# An antibody Fv against a Streptomyces DUF6083 protein

The surface this antibody Fv covers is part loop and part helix, with aromatic side chains and prolines lying among charged residues. It belongs to a DUF6083 domain-containing protein from Streptomyces venezuelae.

Target sequence: MASVDGKDLWRTGQDESHPDTCPKCRLPWEPVPTDDHDWIMLEPDFSSPAHTVPPRQRWYLRQGWAVQDDSCPKPGQQCRIPHALACPDQELPDLWRWLTALRKDNLRKAQRLF

Starting design: VH: QVQLVQSGAEVKKPGASVKVSCKASGYTFTNYDFSWVRQAPGQGLEWMGVIYKDGVTQYAQKLQGRVTMTTDTSTSTAYMELRSLRSDDTAVYYCARDDQIGADVWGQGTTVTVSS VL: DIQMTQSPSSLSASVGDRVTITCRASEDVKLFLSWYQQKPGKAPKLLIYAFYEPDTGVPSRFSGSGSGTDFTLTISSLQPEDFATYYCQQLKSPHTFGQGTKLEIK

This is the structural model for those sequences.
Amino acid sequence: MASVDGKDLWRTGQDESHPDTCPKCRLPWEPVPTDDHDWIMLEPDFSSPAHTVPPRQRWYLRQGWAVQDDSCPKPGQQCRIPHALACPDQELPDLWRWLTALRKDNLRKAQRLF
Amino acid sequence: QVQLVQSGAEVKKPGASVKVSCKASGYTFTNYDFSWVRQAPGQGLEWMGVIYKDGVTQYAQKLQGRVTMTTDTSTSTAYMELRSLRSDDTAVYYCARDDQIGADVWGQGTTVTVSS
Amino acid sequence: DIQMTQSPSSLSASVGDRVTITCRASEDVKLFLSWYQQKPGKAPKLLIYAFYEPDTGVPSRFSGSGSGTDFTLTISSLQPEDFATYYCQQLKSPHTFGQGTKLEIK
């Protein structure tokens, strides 16, 4: 059930809150609309095995929408993650090793912008 | 100290089954996944499968239908059962603690010999 | 399944040499690439995870690099204890190992 609410399209086309880059780390991120009339900023060009990601952080692209899915992922199923988890300038607890490695890699990329 | 201790060597005939145990200590058992890896004599490492901390399993395609991986949280033990054994199942079987980016702790290995 | 091709399958080198071992994946594995060292009769040991991060206690002479489908393990100055077999593994789905690279003393 895709939302075609003009409010979502109107806010997307008129709202400067969805830039092409993260305002904290300045790296590119991927804005995708959600089915509850909002946006999620995904880590671009990155997917991980869904079992490596906590359930509330698993995002899937379906027909141009970003959706969360509470069901148990199939073996080998891939999901997307919010950029906020991968942002080197977010104050987050250490959640798991590959996320820490991704954030370090993004720190190196962000440092080359300055 | 983090440790994985496996059950002892096994000699089996073709058609039998083997169940290898892997007792974990020194960490919170339910925070990690477990992978099983085997190595035939003189050969490389072969991934057999993983049991995720939520109980879901994923097996190597060539072993699908012959392998079962389980855990028992009350004893902090992971198990791998391989059924319908063949002579080419002769190998050292390893368990490994896994967080899906690298297996950082390994058991000592369990030799399984399948011979007629 | 994602195929992993290691190169070379074996090599001989001297103490102090710089050695590179490569691993090619049949598709993009992102961060989900690890390197292991195995000595005869022993379980494998994790060296590098997330293609570039050394595991705890791994000597600084070991480094990982790469991107996309092509990955390299480098040993900057071989020590006597580094003669072993090295494996890459992709962990994206399912997990597959390269065939291994045997590093021998010359």

Binder residues are marked HC (heavy chain) or LC (light chain), and unmarked residues are the target's. Numbering runs sequentially along each chain and follows no antibody scheme. All structures and binding outcomes here are computed rather than measured. Each candidate is made from, and compared with, the current lead, which at first is the starting design.

## The target's loops

Q: After LC Phe32→Leu, how well does this Fv bind?

A: Probably far less well than before. In CDR-L1, LC Phe32 nestles against Phe46, Ser48, Pro49 and Trp98, whereas leucine only grazes Ser47. The smaller side chain seems unable to span loop and helix.

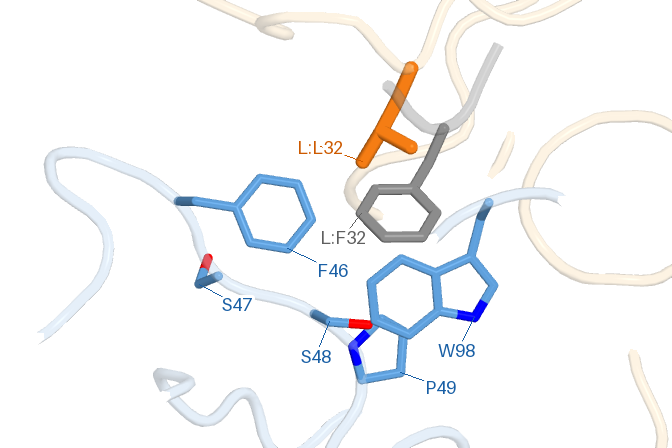
LC Phe32→Leu, with the old side chain gray, the new one orange, and target residues including Phe46, Pro49 and Trp98 blue. The close-ups each come from a single predicted structure, whose polar contacts are dashed; the text counts only contacts that most of the models share.

Q: For HC Gln58→Trp, which way does binding move?

A: Upward, by prediction, making this the current lead. In CDR-H2, glutamine rests on Pro75, while tryptophan covers Gly76 too. A broad ring plausibly suits this proline-glycine stretch. Elsewhere, LC Lys92 gains hydrogen bonds to Ser47 and Gln78, and the HC Gly102 backbone loses one to Arg97.

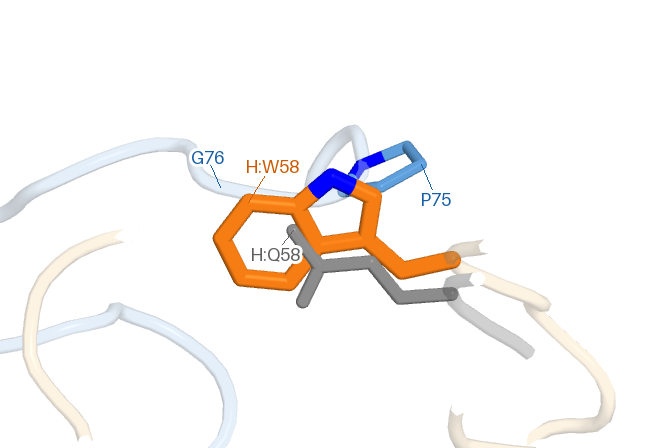
HC Gln58→Trp beside the target's Pro75 and Gly76.

Q: True or false: HC Tyr52→Phe/LC Lys30→Ser strengthens binding?

A: False; predicted binding weakens. Either ring at HC position 52 lies against His51. Serine still touches Phe46 but lacks lysine's salt bridge to Asp45 and hydrogen bond to its backbone. That loss is the likelier cause, though neither mutation is tested alone.

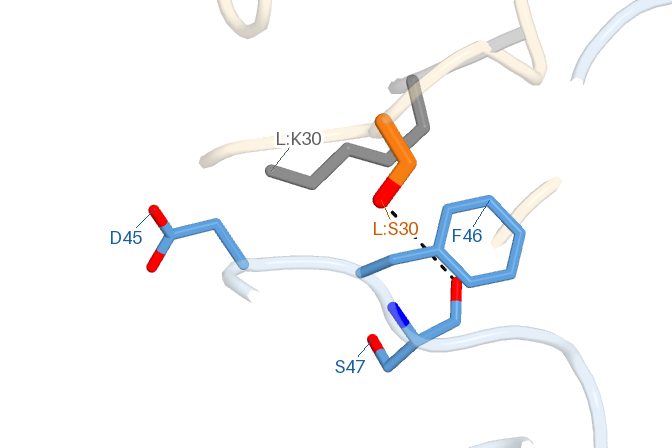
LC Lys30→Ser near the target's Asp45 and Phe46.

## The helical face and its border

Q: After HC Ile101→Val/LC Tyr52→Phe, how well does the candidate bind?

A: Probably better, and both mutations carry forward. In CDR-H3, isoleucine touches Arg97 and Trp98, and valine here keeps Trp98. In CDR-L2, phenylalanine gives up tyrosine's hydrogen bond to the Ala101 backbone but extends its packing from Ala101 to Lys104, Asp105 and Arg108. The wider contact may help, but so may valine.

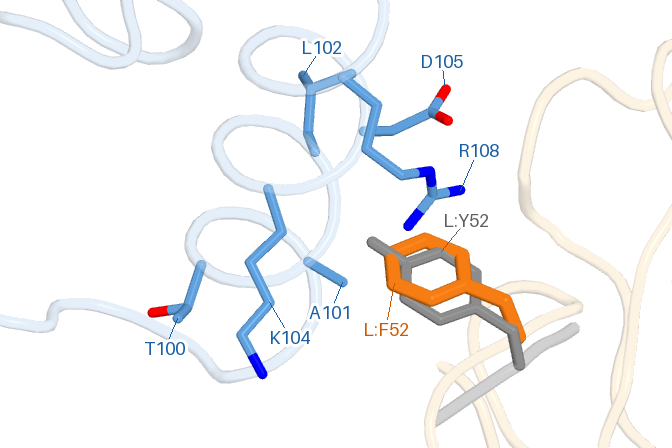
LC Tyr52→Phe with the target's Ala101, Lys104, Asp105 and Arg108.

Q: In which direction does LC Tyr49→Thr shift binding?

A: Sharply downward, in the model. This framework tyrosine leans on Arg97, and threonine is probably too short to do so. The candidate cannot be placed reliably on the target, so its new contacts are unknown.

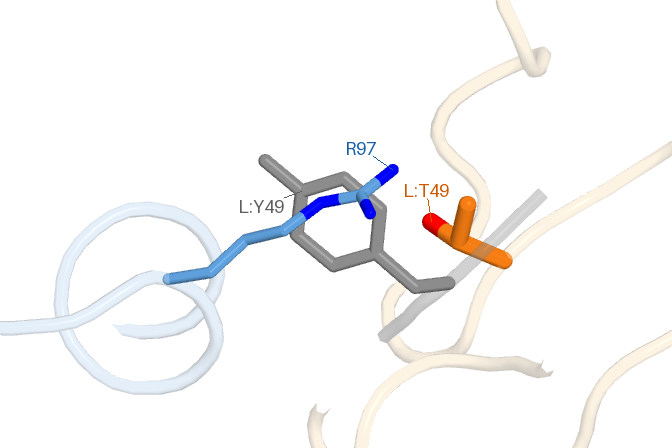
LC Tyr49→Thr and the target's Arg97.

Q: True or false: LC Leu31→Ala/LC Phe32→Tyr strengthens binding?

A: False; binding is predicted to be much weaker. Leucine touches Phe46, Trp98 and Leu102, while alanine holds no lasting contact. Tyrosine keeps Phe46 and hydrogen-bonds to the Ser47 backbone, but leaves Ser48, Pro49 and Trp98. The new bond apparently cannot repay so much lost packing.

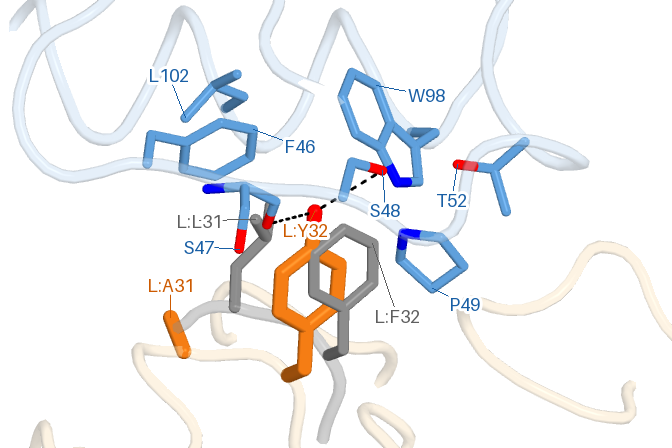
LC Leu31→Ala/LC Phe32→Tyr with the target's Phe46, Ser47, Trp98 and Leu102.

Q: After LC Leu31→Ile/LC Asp55→Gln, how well does the Fv bind?

A: Probably better, and this becomes the current lead. Isoleucine keeps leucine's partners, Phe46, Trp98 and Leu102. Glutamine replaces a salt bridge to Arg97 with a hydrogen bond, and LC Asp28 now sits near the like-charged Asp45. These contacts do not explain the gain.

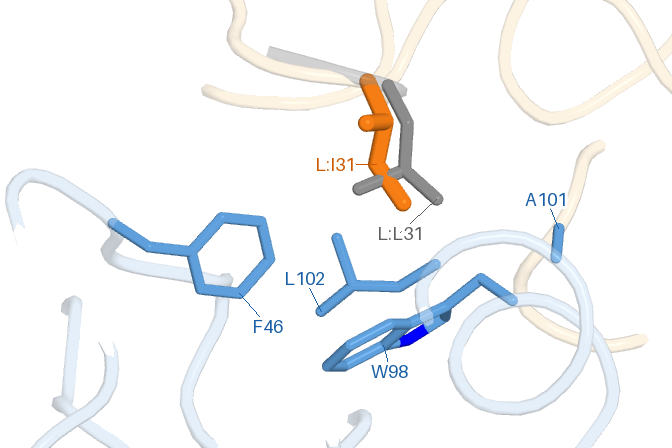
LC Leu31→Ile beside the target's Phe46, Trp98 and Leu102.

## Around Phe46 and the neighboring loops

Q: For LC Phe32→Met, what is the direction of any change in binding?

A: Steeply downward, as computed. Methionine retains Ser48 and Pro49 but misses Phe46 and Trp98, suggesting that these aromatics prefer a ring as partner. Nearby, LC Ile31 loses Phe46, and LC Lys30 loses its salt bridge to Asp45.

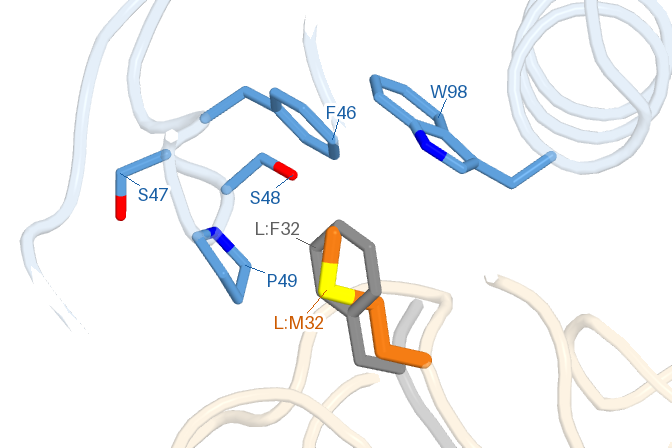
LC Phe32→Met with the target's Phe46, Ser48, Pro49 and Trp98.

Q: True or false: HC Trp58→Gln/LC Ile31→Leu strengthens binding?

A: False; restoring these starting residues weakens predicted binding. Glutamine keeps Pro75 but gives up Gly76, while leucine meets the same residues as isoleucine. This agrees with tryptophan's earlier benefit, although leucine may contribute to the decline.

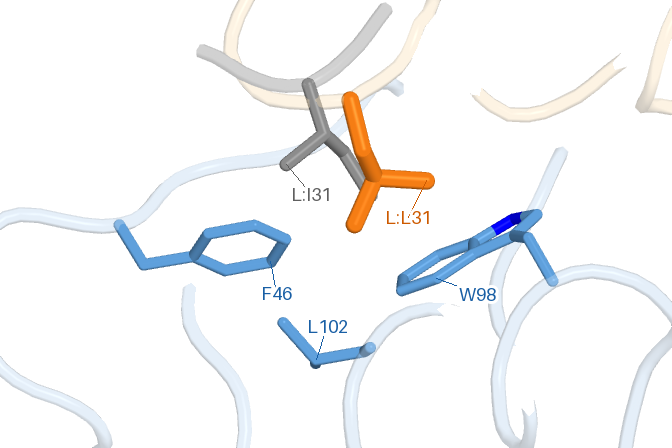
LC Ile31→Leu near the target's Phe46, Trp98 and Leu102.

Q: After HC Tyr52→His/LC Lys92→His, how well does the candidate bind?

A: Probably about as well as before, so the current lead stays. HC His52 keeps tyrosine's contact with His51. In CDR-L3, LC His92 preserves lysine's hydrogen bonds to Ser47 and Gln78 and adds one to the Ser47 backbone, while LC Phe52 loses Arg108. Hydrogen bonding may matter more than charge at LC position 92.

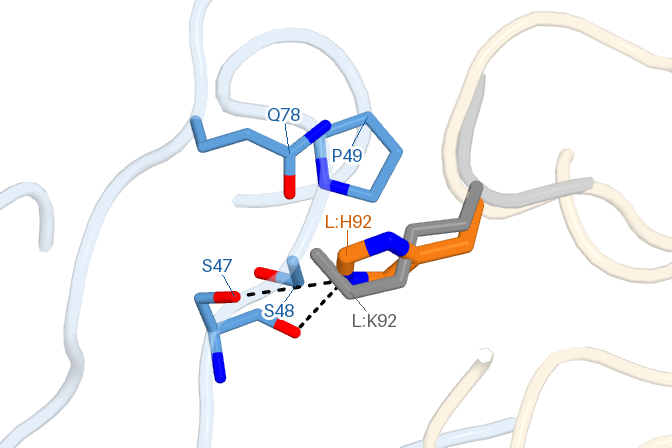
LC Lys92→His with the target's Ser47 and Gln78.

## Around Trp98 and along the helix

Q: Which way does LC Ala50→Leu/LC Phe52→Tyr move binding?

A: Far downward, by prediction. Leucine presses on Ala101, which alanine only brushes, while tyrosine keeps Arg108 but loses Ala101, Lys104 and Asp105. The salt bridge from HC Asp104 to Arg97 also disappears. Added bulk may disturb how CDR-L2 sits on the helix.

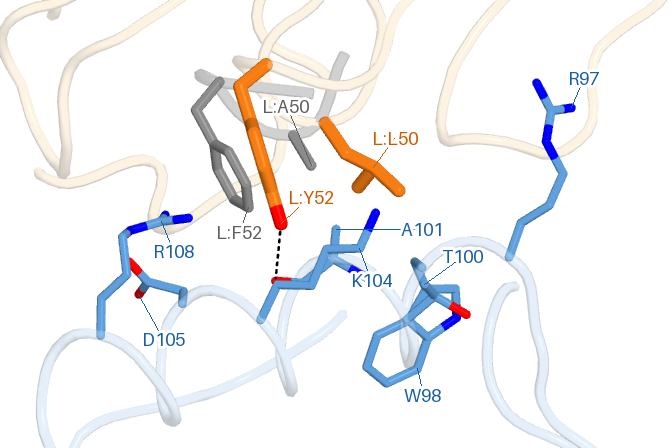
LC Ala50→Leu/LC Phe52→Tyr with the target's Ala101, Lys104, Asp105 and Arg108.

Q: True or false: HC Thr57→Ser/LC Phe32→Leu strengthens binding?

A: False; computed binding gets weaker. Threonine and serine both merely skim Pro75. Leucine keeps only Ser48 of the ring's partners, and as with methionine, LC Ile31 loses Phe46 and LC Lys30 its salt bridge. Given leucine's earlier result alone, the missing ring is the likely cause.

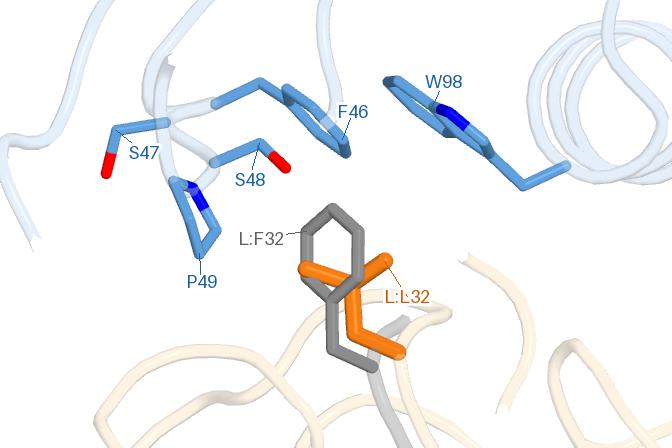
LC Phe32→Leu with the target's Phe46, Ser48, Pro49 and Trp98.

Q: After HC Gln100→Asp/LC Ile31→Leu, how well does the Fv bind?

A: Probably much less well. Aspartate touches Thr52 as glutamine does, and leucine keeps isoleucine's partners, though LC Phe52 loses Arg108. The contacts hardly explain so large a drop. Placing a new charge in the interface may be costly, but that is not tested separately.

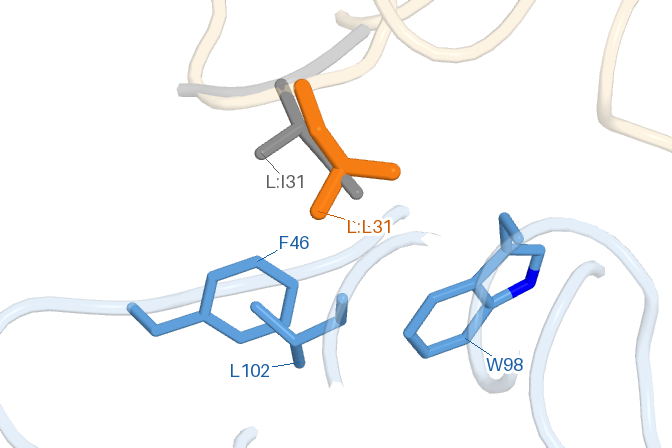
LC Ile31→Leu beside the target's Phe46, Trp98 and Leu102.

Q: For HC Asp54→Thr/HC Val101→Trp, which way does binding go?

A: Strongly downward, in the model. Threonine loses aspartate's faint contacts with His51 and Cys72. Tryptophan meets Arg97 and Trp98, as valine does in the current lead. The larger side chain may crowd this spot, but the contacts leave the cause open.

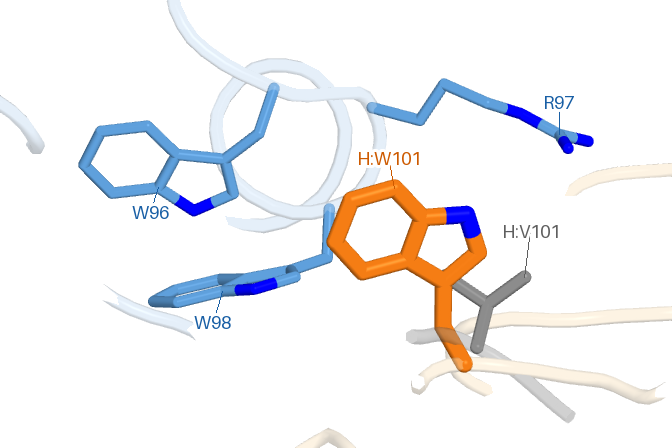
HC Val101→Trp near the target's Trp96, Arg97 and Trp98.

Q: True or false: LC Ile31→Arg/LC Tyr49→Leu strengthens binding?

A: False; binding is expected to be far weaker. Arginine abandons Phe46, Trp98 and Leu102 for a salt bridge with Asp105, close to the positive Lys109. Leucine loses tyrosine's hold on Arg97, and LC Phe52 slips off Ala101 and Lys104. Either mutation could be costly, since both remove packing.

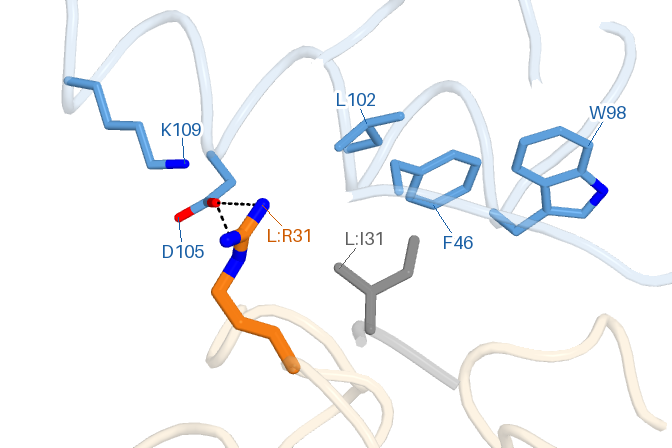
LC Ile31→Arg with the target's Phe46, Trp98, Leu102, Asp105 and Lys109.

Q: After LC Phe32→Asn/LC Glu53→Gln, how well does the candidate bind?

A: Probably far less well. Small, polar asparagine gives up the ring's contacts and only grazes Ser47. Neutral glutamine cannot keep glutamate's salt bridge to Lys104, and LC Lys92 loses hydrogen bonds to Ser47 and Gln78. Losses on loop and helix plausibly add up.

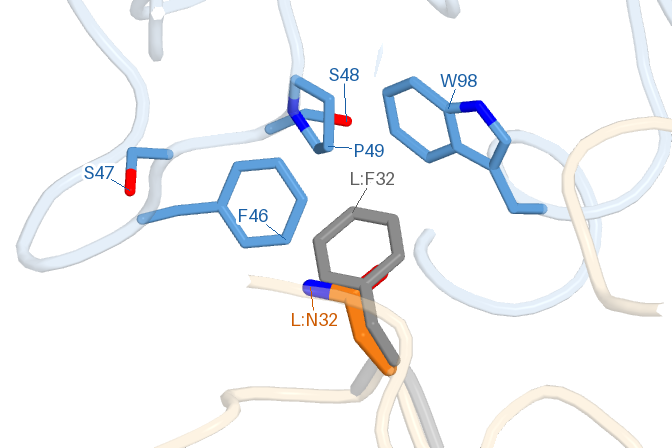
LC Phe32→Asn with the target's Phe46, Ser47, Pro49 and Trp98.

## The whole interface

The best design carries HC Gln58→Trp/HC Ile101→Val/LC Leu31→Ile/LC Tyr52→Phe/LC Asp55→Gln. It is predicted to bind far better than the starting design, and its interface is modelled with confidence.

Final design: VH: QVQLVQSGAEVKKPGASVKVSCKASGYTFTNYDFSWVRQAPGQGLEWMGVIYKDGVTWYAQKLQGRVTMTTDTSTSTAYMELRSLRSDDTAVYYCARDDQVGADVWGQGTTVTVSS VL: DIQMTQSPSSLSASVGDRVTITCRASEDVKIFLSWYQQKPGKAPKLLIYAFFEPQTGVPSRFSGSGSGTDFTLTISSLQPEDFATYYCQQLKSPHTFGQGTKLEIK

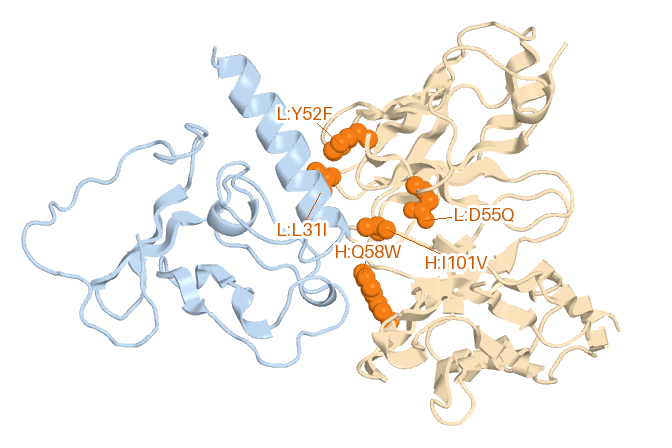
The final complex, with the target pale blue, the binder pale orange, and side chains that differ from the start as orange spheres.

The predictions favor a hydrophobic center where the target's loop meets its helix. That means phenylalanine at LC position 32, spanning Phe46, Pro49 and Trp98, and a branched aliphatic residue such as isoleucine at LC position 31. They also favor LC Tyr49 against Arg97 and HC Trp58 over Pro75 and Gly76, each supported by a single mutation.

Paired mutations give softer support to LC Phe52 along the helix, a compact HC Val101, and the charges of LC Lys30 and LC Glu53 opposite Asp45 and Lys104. Histidine appears tolerated at HC position 52 and LC position 92, as does neutral glutamine at LC position 55.

The predictions argue most firmly against replacing LC Phe32, even with another hydrophobic residue, or removing the ring of LC Tyr49. More tentatively, they disfavor a tiny or charged residue at LC position 31, an acid at HC position 100, and extra bulk at LC position 50 or HC position 101.